Scientist: The target is the exodeoxyribonuclease 7 small subunit from the Terrabacteria group.

Target sequence: MTDSEAALTEGAPRPVDDLTFREALAELESIVAVLESNTLELEESLASYERGVVLLGSLQKRLASAEQQVEVLMGELAAAPDDAARDTTLS

Starting minibinder: MSSEEFMEEFEEFVEESISDYDFSDKEDVKKFKSAVSEFAKEYADDPILLLEARLKAALIARLLS

This is the structural model for those sequences.
Amino acid sequence: MTDSEAALTEGAPRPVDDLTFREALAELESIVAVLESNTLELEESLASYERGVVLLGSLQKRLASAEQQVEVLMGELAAAPDDAARDTTLS
Amino acid sequence: MSSEEFMEEFEEFVEESISDYDFSDKEDVKKFKSAVSEFAKEYADDPILLLEARLKAALIARLLS
Repeated sequence: MTDSEAALTEGAPRPVDDLTFREALAELESIVAVLESNTLELEESLASYERGVVLLGSLQKRLASAEQQVEVLMGELAAAPDDAARDTTLS
Repeated sequence: MSSEEFMEEFEEFVEESISDYDFSDKEDVKKFKSAVSEFAKEYADDPILLLEARLKAALIARLLS
């Protein structure tokens, strides 16, 4: 089955891996704004910071993966129009 | 500027700024956060670095205040 209980666990945040890039970015922006507002007690501030760090890591990893995909696609474009030479196609 | 180079310069900027502000004074904390945001907007190459800098500064301000 699935861990479809995300909607049922109102107090728990969704796993970062389940968020789209835009959702993760929006949540990070929200966390930053809340911390900047200084409305949380210390323990809650640390928990929010920890979530923010996880979001940052996930976003950076997703960007690195997207950059790698672009490099692969650019390599395919450069190889595809050649008439017979495949010496640039290593993967 | 690479993300590592930005964060190194950012940490240096924050260390210098800490001596300029009284973190027990809420107005100075606001000024510190604004100064961090301006630095990051000018030097960070992408919005994720901007958010990373702001996140760290907000925690630093919370811990010092």

All structures and binding effects here are computed, not measured.

The first variant is K30→R, in the binder's second helix, where the lysine has no lasting contact with the target. What happens?

Colleague: Predicted affinity is about the same, so the starting design remains the incumbent, the best so far. Arginine keeps the positive charge and finds no steady partner either.

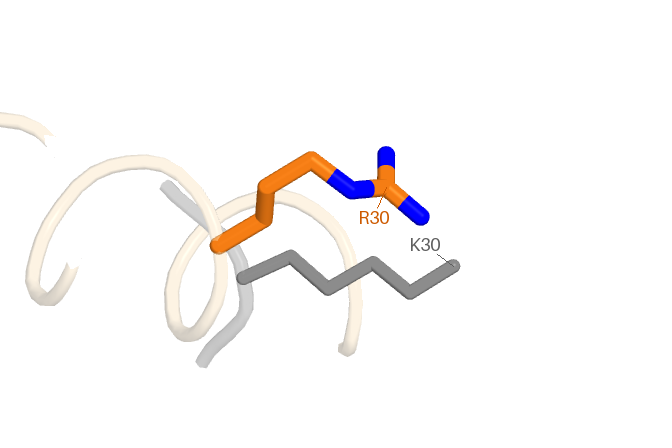
Binder swap K30→R, with the old side chain gray and the new one orange; target residues, blue in close-ups, are too distant to appear. These views use one predicted model apiece and draw its polar contacts as dashes; the text goes by what most predictions agree on, which may be fewer bonds.

Scientist: In the third helix, binder L59 rests against target Y49. What does L59→G do?

Colleague: It makes little difference to predicted binding, and the incumbent stays. Glycine only grazes Y49, which suggests that this leucine's contact is dispensable in the starting design.

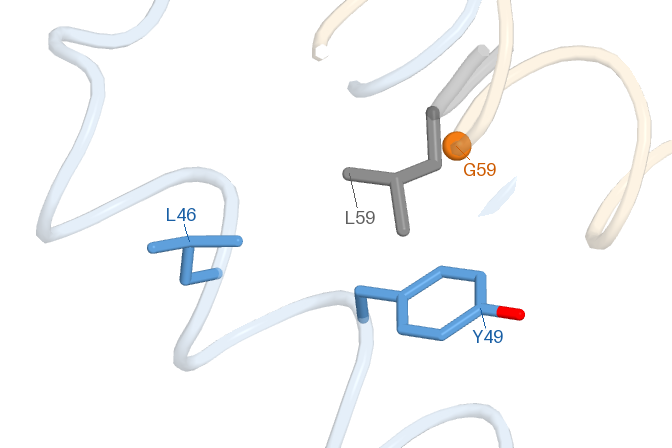
Binder swap L59→G, with target L46 and Y49.

Scientist: Binder E52 lies against target L56 and hydrogen-bonds to target Q60. How about E52→Q?

Colleague: Predicted affinity holds level, so E52 stays. Glutamine preserves both interactions. It has a similar shape and can also hydrogen-bond, so the negative charge appears unnecessary.

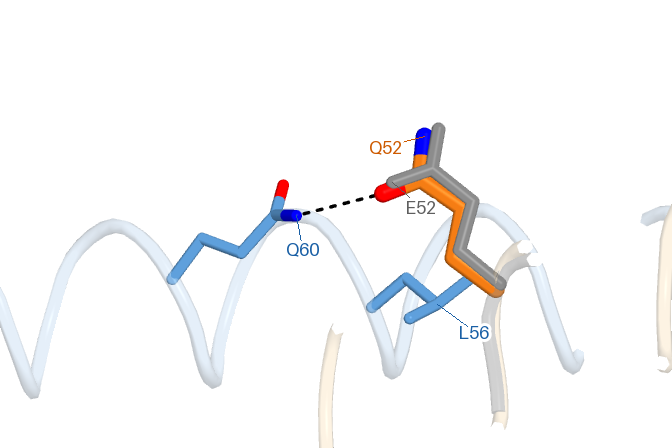
Binder swap E52→Q, with target L56 and Q60.

Scientist: Next is L50→V, at a third-helix leucine with no consistent target contact.

Colleague: Predicted binding is much stronger, and this variant becomes the incumbent. Valine has no consistent target contact either, so the contacts don't explain the gain. A smaller, beta-branched side chain might change how the binder's helices settle together, but that is conjecture.

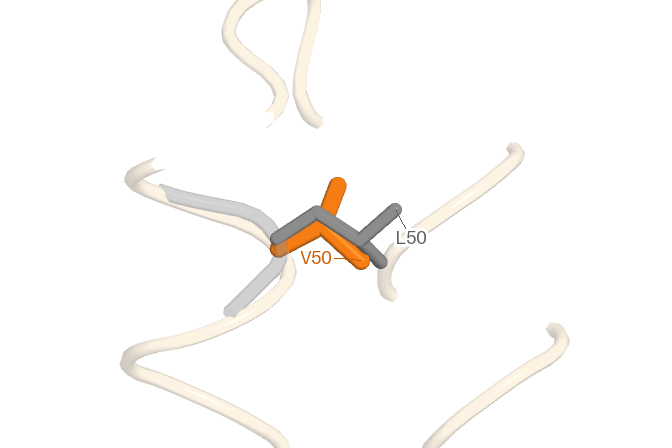
Binder swap L50→V, with no target residue near enough to draw.

Scientist: With V50 carried forward, what about I48→S? The binder's isoleucine sits against target F21 and L63.

Colleague: Predicted affinity falls sharply, and I48 is kept. The variant cannot be placed on the target with confidence, so its contacts are unknown. A small, polar serine probably cannot cover the hydrophobic patch that isoleucine occupies.

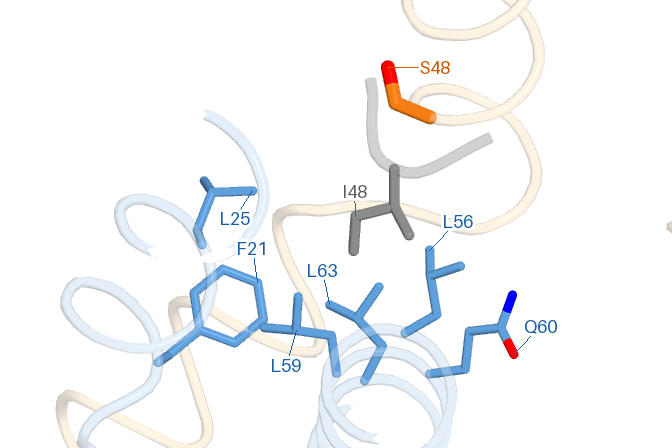
Binder swap I48→S, overlaid on the earlier design's pose, with target residues including F21, L59 and L63.

Scientist: Binder R62 hydrogen-bonds to the target's N38 and L40 backbone, and leans on its L42. What follows from R62→F?

Colleague: Weaker predicted binding, so the incumbent stands. Phenylalanine meets target L42 and S45 but makes neither hydrogen bond. That loss may contribute, or the rigid ring may fit poorly beside the target's loop; this swap cannot separate the two.

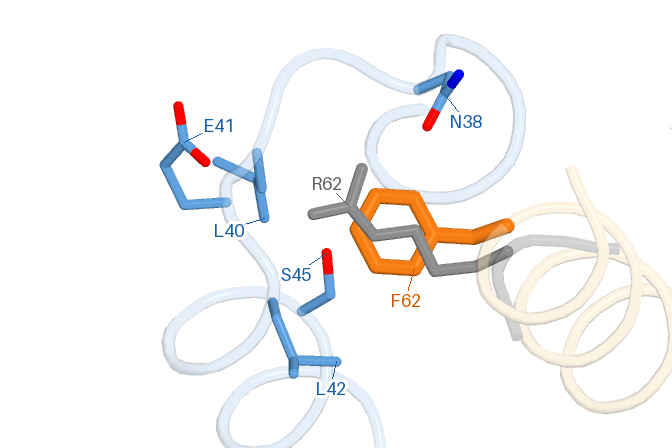
Binder swap R62→F, with target N38, L40, L42 and S45.

Scientist: Binder K56 just brushes target Y49. Does K56→R change anything?

Colleague: Predicted affinity hardly moves, and the swap is not adopted. Arginine brushes Y49 just as lightly. Elsewhere, binder I48 gains contact with target Q60 and loses it with target L63. Both long, positive side chains seem to serve equally at position 56.

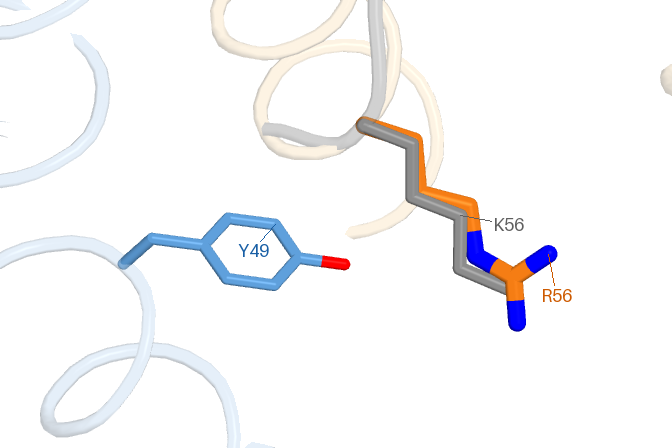
Binder swap K56→R, with target Y49.

Scientist: Back in the second helix, binder K33 hydrogen-bonds to the backbone of target E36. How does K33→N fare?

Colleague: Predicted affinity rises, and the new incumbent carries L50→V/K33→N. Asparagine keeps the backbone bond and also nestles against E36. Its shorter side chain may give up less freedom in making that bond. Lysine has similar packing in the starting design, though, so the contacts offer only a partial explanation.

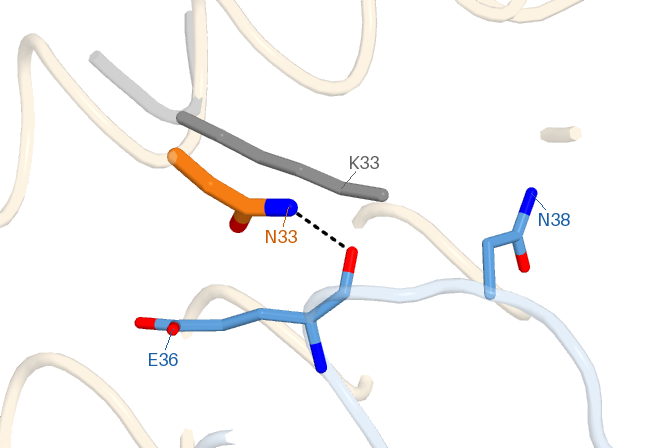
Binder swap K33→N, with target E36 and N38.

Scientist: On that incumbent, consider A58→L. The binder's alanine touches target L35 and E36.

Colleague: Predicted binding is far weaker, so alanine stays. Leucine touches the same residues, but binder N33 loses its hydrogen bond to the target's E36 backbone, and binder R62 loses its bond to the target's L40 backbone. The extra bulk probably wedges apart surfaces that a methyl group lets approach closely.

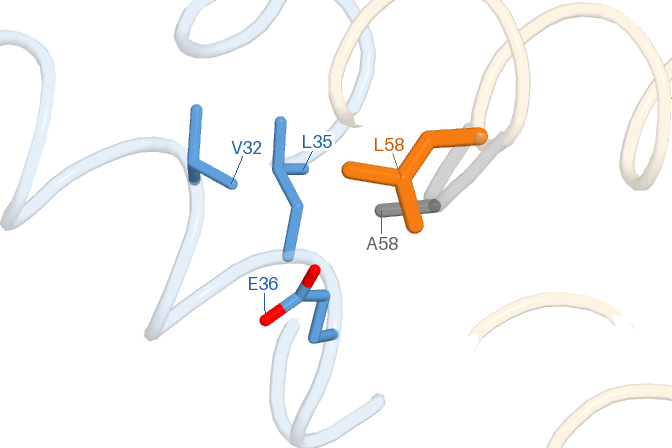
Binder swap A58→L, with target V32, L35 and E36.

Scientist: E52→Q comes up again, now alongside binder V50 and N33. The glutamate still contacts target L56 and hydrogen-bonds to target Q60. And here?

Colleague: Again there is no real change in predicted affinity, and the incumbent holds. Glutamine retains both interactions, although binder I48 loses contact with target L59. In both backgrounds, the charge at position 52 seems to matter little.

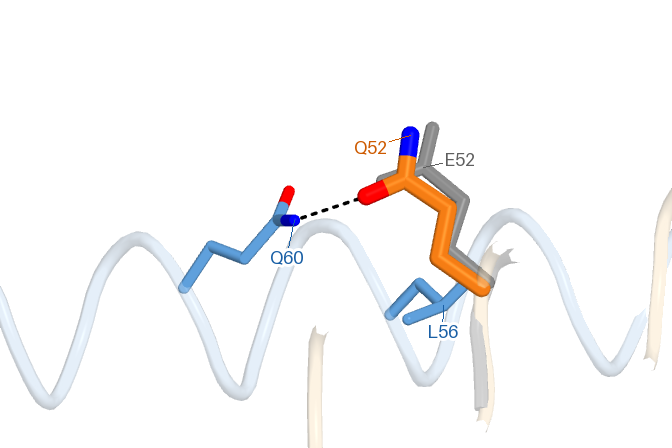
Binder swap E52→Q, beside target L56 and Q60.

Scientist: In this incumbent, binder R62 bonds to the target's L40 backbone and lies against its L42. What does R62→M give?

Colleague: Comparable predicted binding, so arginine remains. Methionine lacks the hydrogen bond but lies along target L42, S45 and L46, while binder A58 loses touch with target E36. A flexible chain may adapt here better than phenylalanine's ring, and the backbone bond looks dispensable.

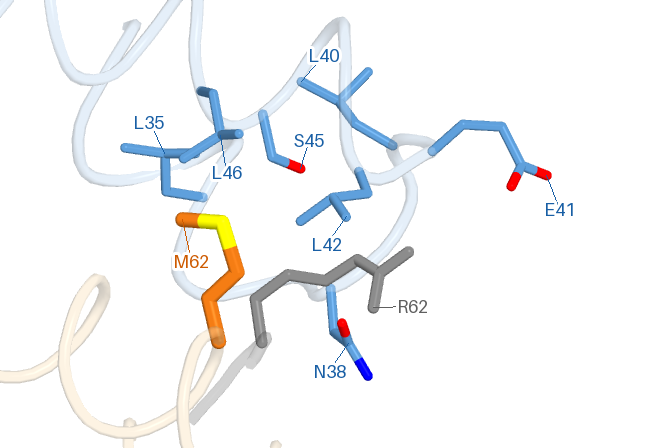
Binder swap R62→M, with target residues including L40, L42, S45 and L46.

Scientist: And R62→E, replacing that same arginine at target L40 and L42?

Colleague: Predicted affinity falls, and the swap is dropped. Glutamate contacts only target S45. Since methionine manages without the backbone bond, the negative charge is a plausible cause: target E41 is nearby, and a carboxylate is a poor neighbor for the target's leucines.

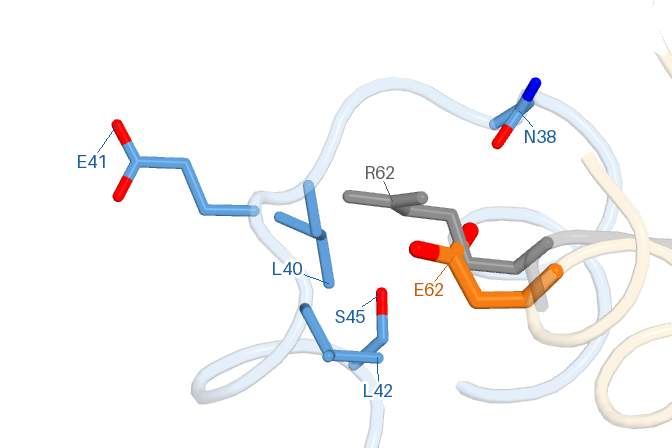
Binder swap R62→E, with target L40, E41, L42 and S45.

Scientist: What about K30→R on the current incumbent? The binder's lysine still has no regular partner on the target.

Colleague: Predicted binding stays much as it is, and so K30 remains. Arginine again makes no lasting contact, as one might expect for a conservative swap outside the interface.

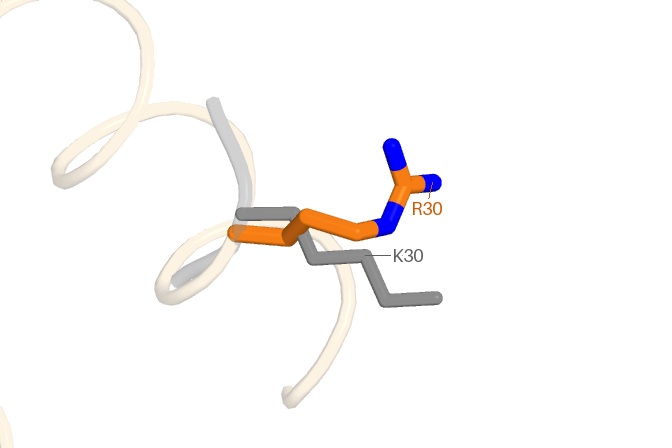
Binder swap K30→R, with no target residue within drawing range.

Scientist: Binder A35, also in the second helix, has no stable target contact. What is the effect of A35→E?

Colleague: Predicted affinity is essentially unchanged, leaving the incumbent in place. Glutamate does not engage the target either, so its added size and charge probably lie clear of the interface.

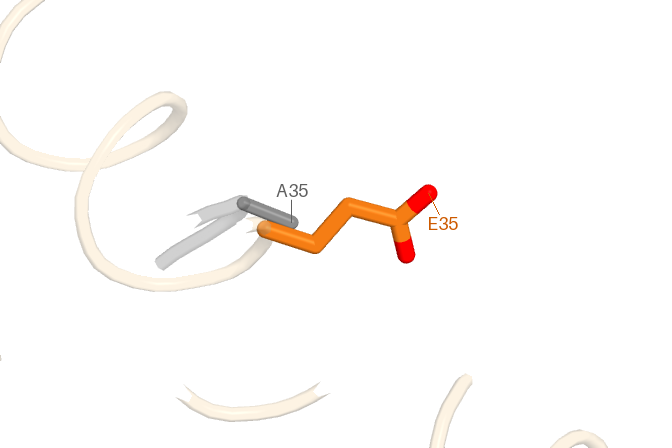
Binder swap A35→E, with no target residue close enough to show.

Scientist: Binder L51 fits against target L28, E29 and V32. How does L51→N turn out?

Colleague: The variant is roughly level in predicted binding, and L51 is retained. Asparagine keeps only the contact with target L28. Trading hydrophobic packing for a polar group often carries a cost, and the contacts don't explain why none appears here.

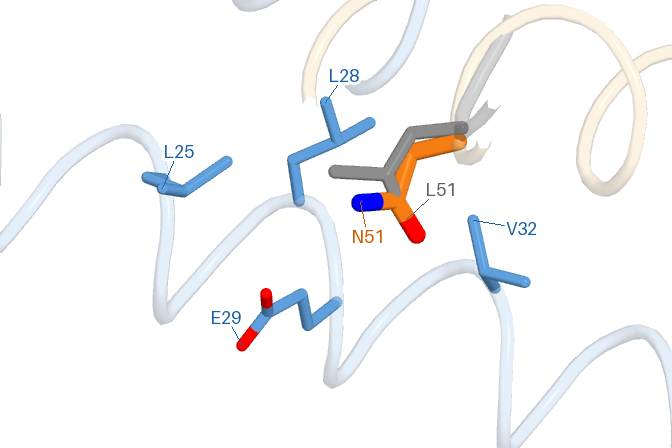
Binder swap L51→N, with target L25, L28, E29 and V32.

Scientist: Then R62→S, again starting from the arginine that bonds to the target's L40 backbone and rests on its L42?

Colleague: Predicted affinity is about equal, so the incumbent is kept. Serine only skims target N38 and S45. Arginine's contacts therefore seem optional, and the setbacks with phenylalanine and glutamate more likely reflect what they introduce, a rigid ring or a negative charge.

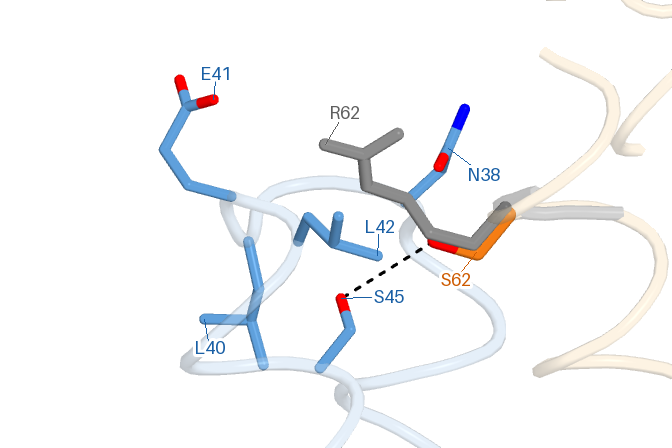
Binder swap R62→S, with target N38, L40, L42 and S45.

Scientist: Which design is best overall?

Colleague: The one carrying L50→V/K33→N. Its predicted binding is far stronger than the starting design's, and its interface is modelled with confidence.

Final sequence: MSSEEFMEEFEEFVEESISDYDFSDKEDVKKFNSAVSEFAKEYADDPILVLEARLKAALIARLLS

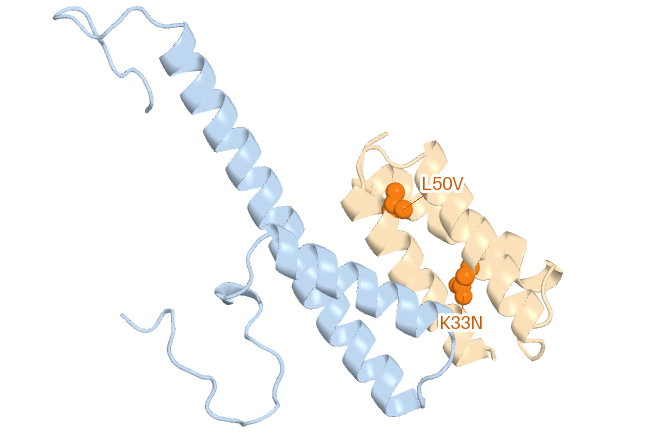
The final complex, with the target pale blue, the binder pale orange, and the side chains changed by L50→V/K33→N as orange spheres.

Scientist: So what does this target want from a binder?

Colleague: The predictions favor a helix that lays nonpolar side chains along the target's hydrophobic face, supported by polar contacts. The clearest preferences are isoleucine over serine at binder position 48, which meets target L59 in the final design, and small alanine over leucine at 58, against target L35 and E36. They also favor asparagine at binder position 33, bonded to the target's E36 backbone, and valine at binder position 50, whose large benefit seems indirect.

Binder R54 forms a salt bridge with target E36, binder L55 covers target V32, Y49 and G52, and binder S65 hydrogen-bonds to target N38, but no variant tests their importance. At binder position 52, either glutamate or glutamine supplies the bond to target Q60.

Some contacts appear expendable: predicted affinity survives the separate binder swaps L51→N and L59→G, and position 62 accepts arginine, methionine or serine. The predictions favor avoiding a small polar residue at 48, added bulk at 58, and phenylalanine or glutamate at 62.